Side-chain swaps in a minibinder against a C4-type zinc ribbon domain-containing protein

The starting design was a 79-residue minibinder, modelled with two helices lying against a helical surface of its target, a C4-type zinc ribbon domain-containing protein from unclassified Verrucomicrobiota. All structures and binding changes described here were computed, and none was checked by measurement.

Target sequence: MSTIVNDLFALQQILARGDSAPAAKMALIQPLRERVPPAILAHFLRSLACGRRGVSLVRHGVCSECHIRVARATIHSLARPTDLHLCESCGAFLMLAPEEMPEAVPAPTPLAPAGPRRRGRPATLVVA

Starting binder: SEGERRRRIARVRGIAEDMIEAMDRVAEMARRGADVEELKLLAMLLAMTFEDVVAEFREENRDLAEEFERKFDEFMREN

The two are predicted to dock like this:
């Protein structure tokens, strides 16, 4: 199944970068543009033209663009991003933040960061 | 199929209205002094995207377009 909202989020990040020439941005955008249905992309681009984000991350049950709480049924559906959801308040496409995914595997925390894991550290150091 | 045709016409109107609104937003960005290169990129993306929306609609309605062409040719033969 398509991860259209992830493609839109990638587009948003590319368009927000200030360190790339427009031609370089277009080359990165083209494959993403081809994967997103045109009507959906049109809505996304209109939001950007209004100075709004096209995709809003949901954290702690709240839309990060407008700060309005998102219905719990919608949040449940976002964990399975097979359908698109719009924020009822601001119209941004909703995407559950990766750290909010119920089955997300936490990024491996380096168990022994190079600096602090020098031999002199006792096994009783409790900090993960 | 009359309900389906009405939904298709409503969709075309919606597409046109969305395009006009998007163009108005881009013009407003220009008046507010947006960066010219970013404005060009956004305007180009909007134009290309609406062209794709129209093309997709045309393809989905090819049967209607072919029927229209057939009836037009028939009319021309009879007159």
């Amino acid at each position: 199944m398509s991860t259209i909202v992830n493609d839109l989020f990638a587009l948003q990040q590319i368009l927000a970068r200030g360190d790339s020439a427009p031609a370089a941005k277009m080359a990165l955008i083209q494959p993403l543009r081809e994967r997103v249905p045109p009507a959906i992309l049109a809505h996304f681009l209109r939001s950007l033209a209004c100075g709004r984000r096209g995709v809003s991350l949901v954290r702690h049950g709240v839309c990060s663009e407008c700060h309005i709480r998102v219905a719990r049924a919608t949040i449940h559906s976002l964990a399975r991003p097979t359908d698109l959801h719009l924020c009822e308040s601001c119209g941004a496409f909703l995407m559950l933040a990766p750290e909010e995914m119920p089955e997300a595997v936490p990024a491996p925390t380096p168990l022994a960061p190079a600096g602090p894991r020098r031999r002199g550290r006792p096994a009783t150091l409790v900090v993960a | 199929s009359e309900g389906e045709r009405r939904r298709r016409i409503a969709r075309v109107r919606g597409i046109a209205e969305d395009m006009i609104e998007a163009m108005d937003r881009v013009a407003e960005m220009a008046r507010r002094g947006a960066d010219v290169e970013e404005l060009k990129l956004l305007a180009m993306l909007l134009a290309m995207t609406f062209e794709d929306v129209v093309a997709e609609f045309r393809e989905e309605n090819r049967d209607l377009a072919e029927e229209f062409e057939r009836k037009f040719d028939e009319f021309m033969r009879e007159n």

The binder's second helix supplied most of the nonpolar contact. Its L45 sat among target L15, M26, I29 and L45, its T49 lay against target P38, L41, A42 and L45, and its D52 formed a salt bridge with target R33. On the first helix, binder D18 and A22 met target R46, with D18 making a salt bridge, while binder R25 and M29 covered the patch around target A49 and C50. Each variant was built on the best design up to that point, which I call the working design, and compared with it. All swaps refer to the binder.

The first swap, R6E, gave a predicted gain in affinity. Neither the arginine nor the glutamate, early in the first helix, held a steady contact with the target, so the contacts don't explain the result. An acid near a helix's N-terminus can stabilize it, and the target carries many basic residues, but these are only possible reasons. R6E became part of the working design.

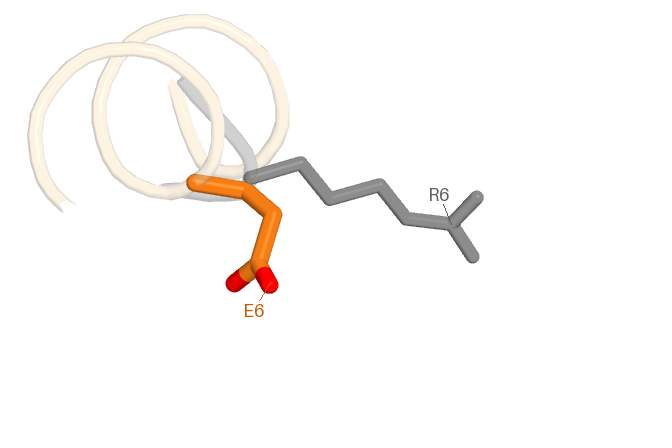
R6E, with no target residue near enough to draw; close-ups show the old side chain in gray, the new one in orange and target residues in blue. Dashes in these pictures mark polar contacts in a single prediction; the description keeps to bonds found in a majority of the models.

With R25H, predicted affinity was lower. In the working design the arginine rested on target C50, and the histidine reached both A49 and C50. Binder E37 also met target P22, but binder M19, V26 and L42 lost their contacts with target A42, A49 and L48, respectively. A short, rigid ring may have fitted this edge less well than a flexible chain, disturbing the packing nearby. The arginine stayed.

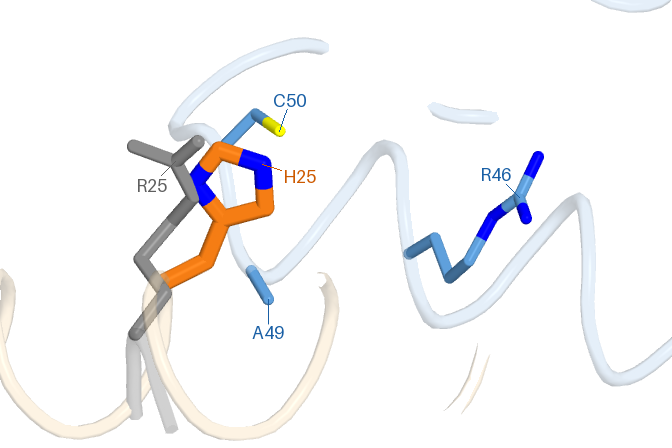
R25H beside target R46, A49 and C50.

R25Y was predicted to weaken binding greatly. The arginine had lain against target C50, but the tyrosine variant could not be placed on the target with confidence, leaving no new contacts to interpret. It did add to the suspicion that rings suited this position poorly, and it was dropped.

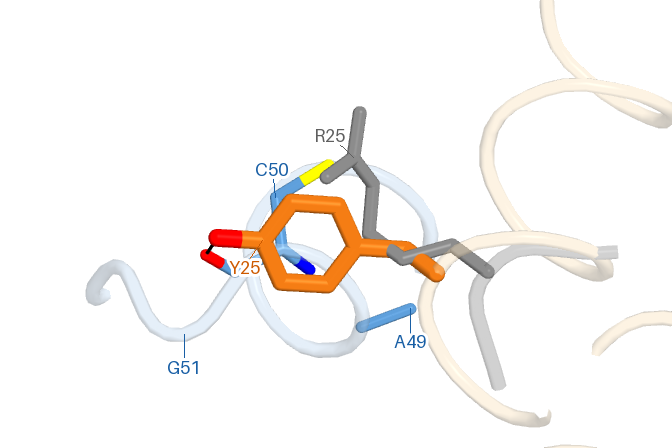
R25Y with target A49, C50 and G51.

Together, A22D and L46I produced a large predicted gain. Binder A22 had simply rested against target R46, whereas the aspartate formed a salt bridge with it and also touched target A49. On the second helix, isoleucine kept the leucine's contact with target L45. Binder D18 gained a backbone hydrogen bond to target R46, and binder M48 reached target M26. Against that, binder R25 now sat near the like charge of target R46, and binder V26 and E56 lost contacts.

Another carboxylate beside the target's arginine is an appealing explanation, but the swaps arrived together and neither can take the credit alone. Both entered the working design, in which binder D18, E21 and D22 all formed salt bridges with target R46.

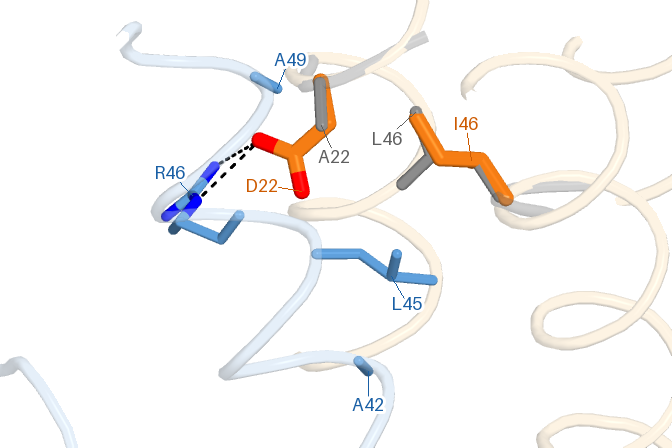
A22D and L46I with target A42, L45, R46 and A49.

Predicted affinity was much lower with E38L. The glutamate, on the second helix, had only grazed target L15. Leucine settled against that residue, while binder M48 lost touch with target M26. Pairing two leucines might sound attractive, but the closer contact may have unsettled the neighbouring packing. The swap was not kept.

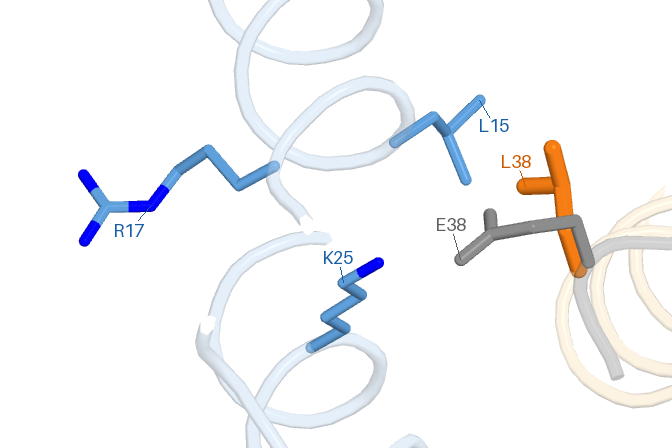
E38L near target L15, R17 and K25.

Combining I15A with L45F led to a large predicted loss. Binder I15 had touched target A39, and binder L45 had filled the hollow lined by target L15, M26, I29 and L45. The variant had no reliable modelled position. Alanine could have left a gap, or phenylalanine could have crowded the hollow, and the pair doesn't separate those possibilities. Both original residues stayed.

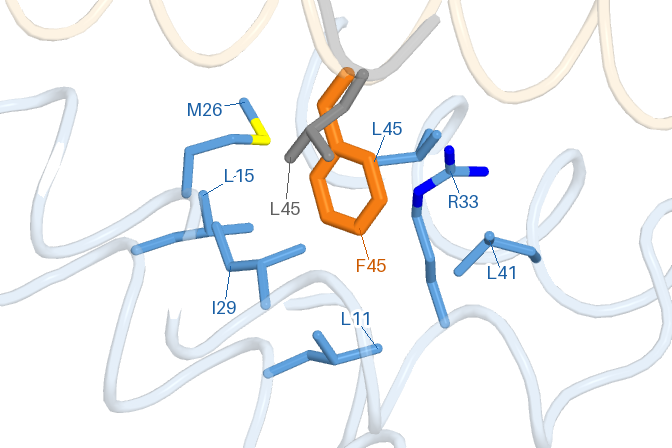
L45F among target L11, L15, M26, I29, R33, L41 and L45.

D18F was predicted to weaken binding sharply. Phenylalanine still lay against target R46, but the aspartate's salt bridge and the backbone hydrogen bond were gone, and binder E56 touching target P38 did not make up for it. Aromatic rings can stack well on arginine, yet this position appeared to need the polar interactions. The working design kept D18.

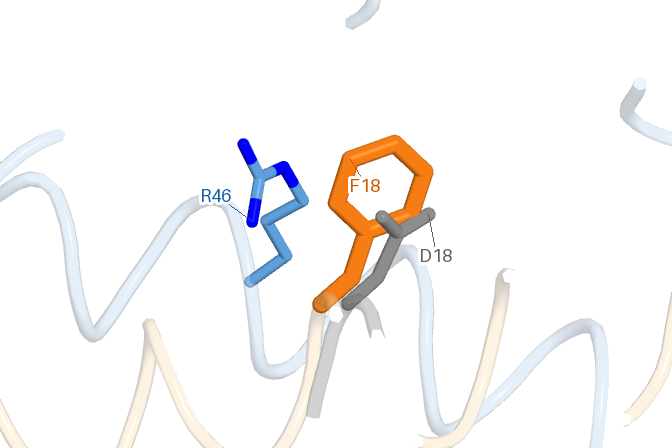
D18F next to target R46.

A large predicted loss came with E37Q. The glutamate, on the second helix, had only brushed target P22, and with glutamine the binder's placement became uncertain. So faint a contact doesn't explain the effect. Since the swap removes a charge while nearly preserving shape, longer-range electrostatics or helix stability may have mattered. It was set aside.

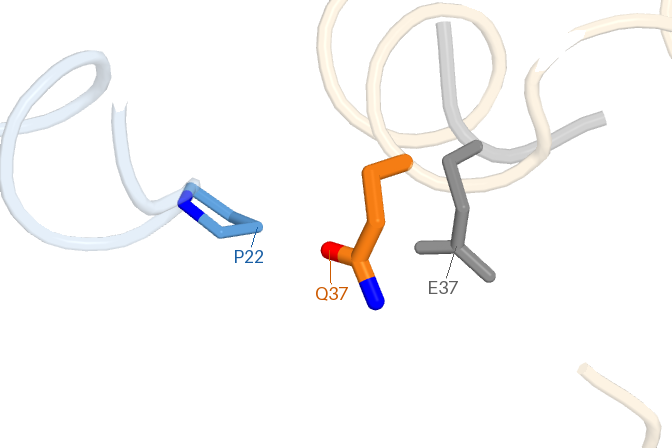
E37Q beside target P22.

For D22N with E38R, predicted affinity was far lower. Asparagine still touched target R46 and A49 but could not form the salt bridge, while the new arginine pressed against target L15, which the glutamate had hardly reached. Binder E21 also lost its salt bridge to target R46, D18 lost its backbone hydrogen bond, and I15 left target A39. The weakened network around the target's arginine is a plausible cause, though E38R may have contributed, given the earlier result at that position. Neither swap was retained.

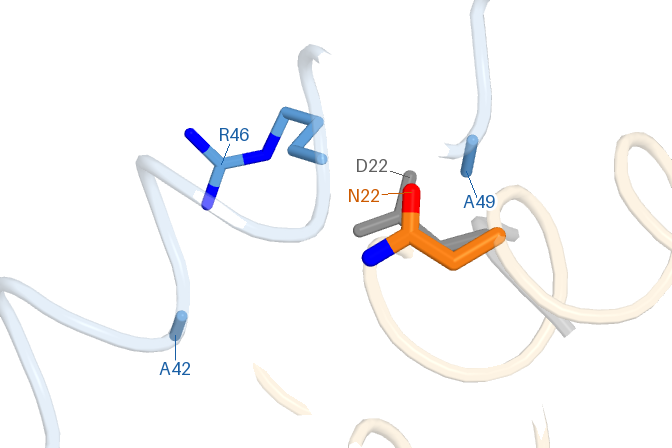
D22N with target A42, R46 and A49.

R25L brought a large predicted loss. Leucine removed the close approach of positive charges between binder R25 and target R46, but it touched only target A49, where arginine had covered C50 as well. Binder M19 lost target A42, while binder E56 gained target P38. The arginine's reach, or its charge beside the binder's own acids, may have been worth more than any repulsion cost, and it remained in place.

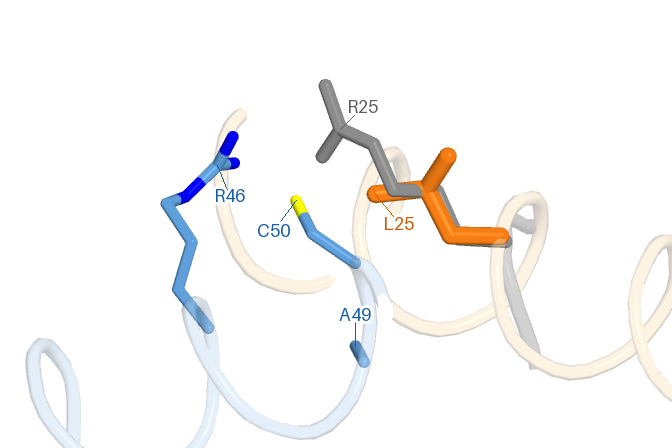
R25L near target R46, A49 and C50.

The pair E37Q and L45P was predicted to weaken binding considerably. Glutamine made no steady contact where glutamate had skimmed target P22. Proline touched only target L45, giving up the leucine's contacts with target L15, M26 and I29. Binder L41 also lost target L15, although binder L42 picked up target A49. A mid-helix proline probably both distorted the backbone and underfilled the hollow, but E37Q had already given a large predicted loss alone, so the proline's share is unknown. The working design was unchanged.

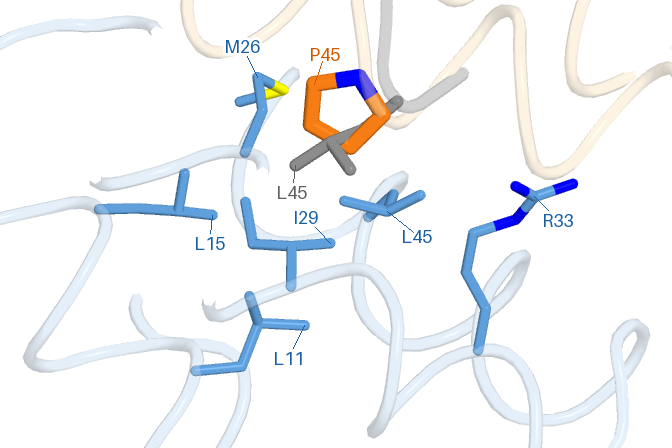
L45P with target L11, L15, M26, I29, R33 and L45.

With E21R and E37A, predicted affinity fell a long way. Binder E21 had formed a salt bridge with target R46, and its replacement held no steady contact. Alanine at 37, like the glutamate, only grazed target P22. The binder shifted on the target, losing the D18 backbone hydrogen bond and the contacts of binder I15 and M19 with target A39 and A42. Reversing a charge beside target R46 could have displaced the first helix, but the variant also removed the acid at 37, so the cause is unresolved. It went no further.

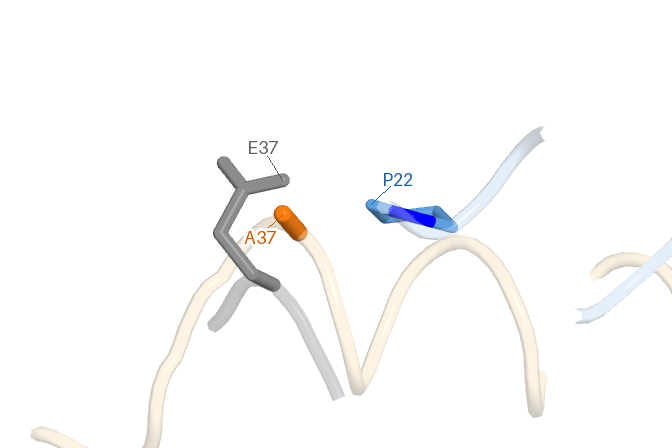
E37A beside target P22.

On its own, D22L gave a large predicted loss. Leucine lay against target L45 and R46, where aspartate had touched R46 and A49 and made a salt bridge. The backbone hydrogen bond from binder D18 disappeared too, and binder R25 was no longer close to target R46. This single swap supported the idea that position 22 was better served by a carboxylate than by nonpolar bulk, and D22 stayed.

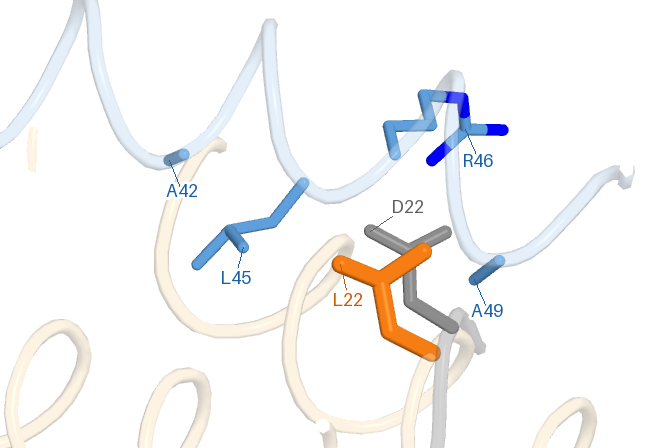
D22L with target A42, L45, R46 and A49.

Predicted affinity was much lower for R11A with I15L. Position 11 had no steady target contact before or after. Leucine at 15 failed to keep the isoleucine's contact with target A39, and binder D18 again lost its backbone hydrogen bond, while binder E56 gained target P38. Isoleucine's branching may have helped seat the first helix, though an indirect effect of R11A can't be excluded. Both swaps were dropped.

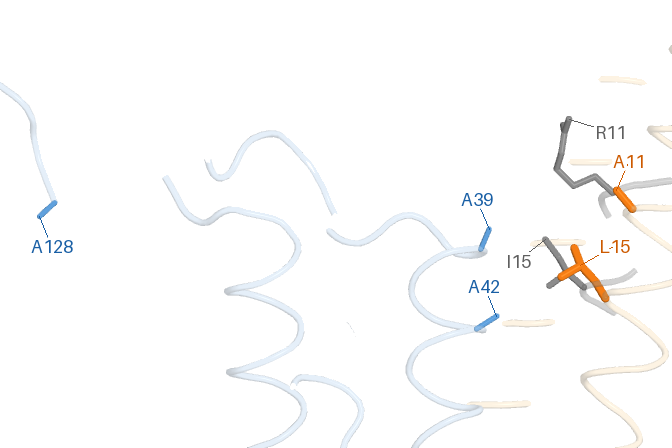
I15L and R11A with target A39, A42 and A128.

D18E with E38A left predicted affinity about the same. Glutamate at 18 kept the contact and backbone hydrogen bond with target R46, though not the salt bridge, and alanine at 38 gave up a marginal contact with target L15. Unless the swaps offset each other, this suggests that position 18 could accept a longer acid and that position 38 did not need its charge. Size or shape may therefore have been the trouble with leucine and arginine at 38. The working design stood as it was.

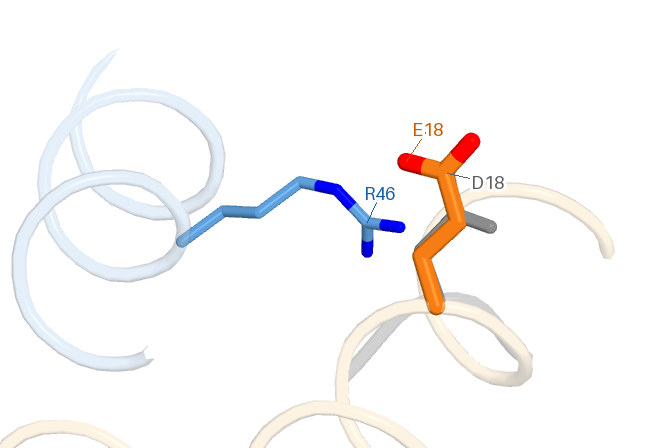
D18E next to target R46.

R25D with I46L was predicted to weaken binding severely. Binder R25 had covered target A49 and C50 close to target R46, and binder I46 had touched target L45, but the variant yielded no trustworthy binding arrangement. Aspartate might have been too short, or repelled by the binder's neighbouring acids. Because position 46 reverted to leucine at the same time, neither swap can be blamed alone, and neither was kept.

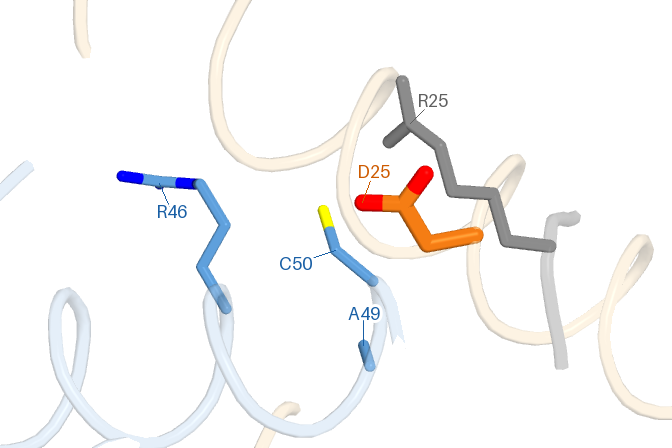
R25D with target R46, A49 and C50.

The best design overall carried R6E, A22D and L46I. Its predicted affinity was much higher than that of the starting design, and its interface was modelled with confidence.

Final binder: SEGERERRIARVRGIAEDMIEDMDRVAEMARRGADVEELKLLAMLIAMTFEDVVAEFREENRDLAEEFERKFDEFMREN

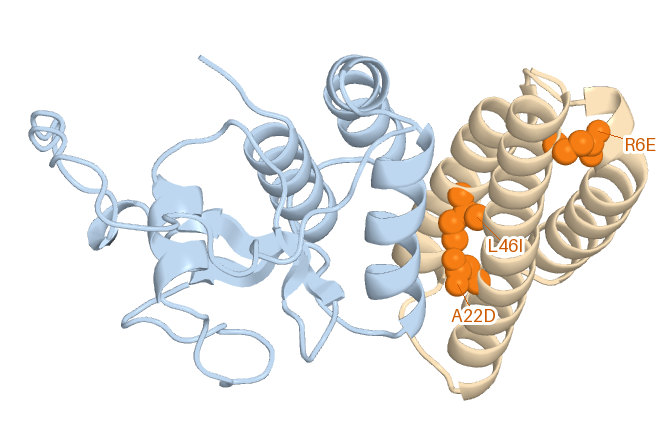
The whole final complex, with the target in pale blue, the binder in pale orange and the side chains that differ from the start as orange spheres.

For this target, the predictions favor acidic side chains gathered around target R46, supplied by binder D18, E21 and D22. The evidence is most direct at 18 and 22, where single hydrophobic replacements gave large predicted losses. They also favor arginine at binder position 25, reaching over target A49 and C50, in preference to histidine, tyrosine or leucine, despite the like charge nearby.

The rest of the modelled interface rests mainly on aliphatic packing, with binder L45 in the hollow of target L15, M26, I29 and L45, binder I46 against target L45, and binder I15 on target A39. These positions were only changed in pairs, so their preferences are less certain. Binder T49 and the salt bridge from binder D52 to target R33 persisted but were never varied. At the margins, the predictions favor glutamate at binder positions 6 and 37, and glutamate or possibly alanine at 38. They argue against removing the acids around target R46, putting leucine at 38 and, more tentatively, placing a ring or proline at binder position 45.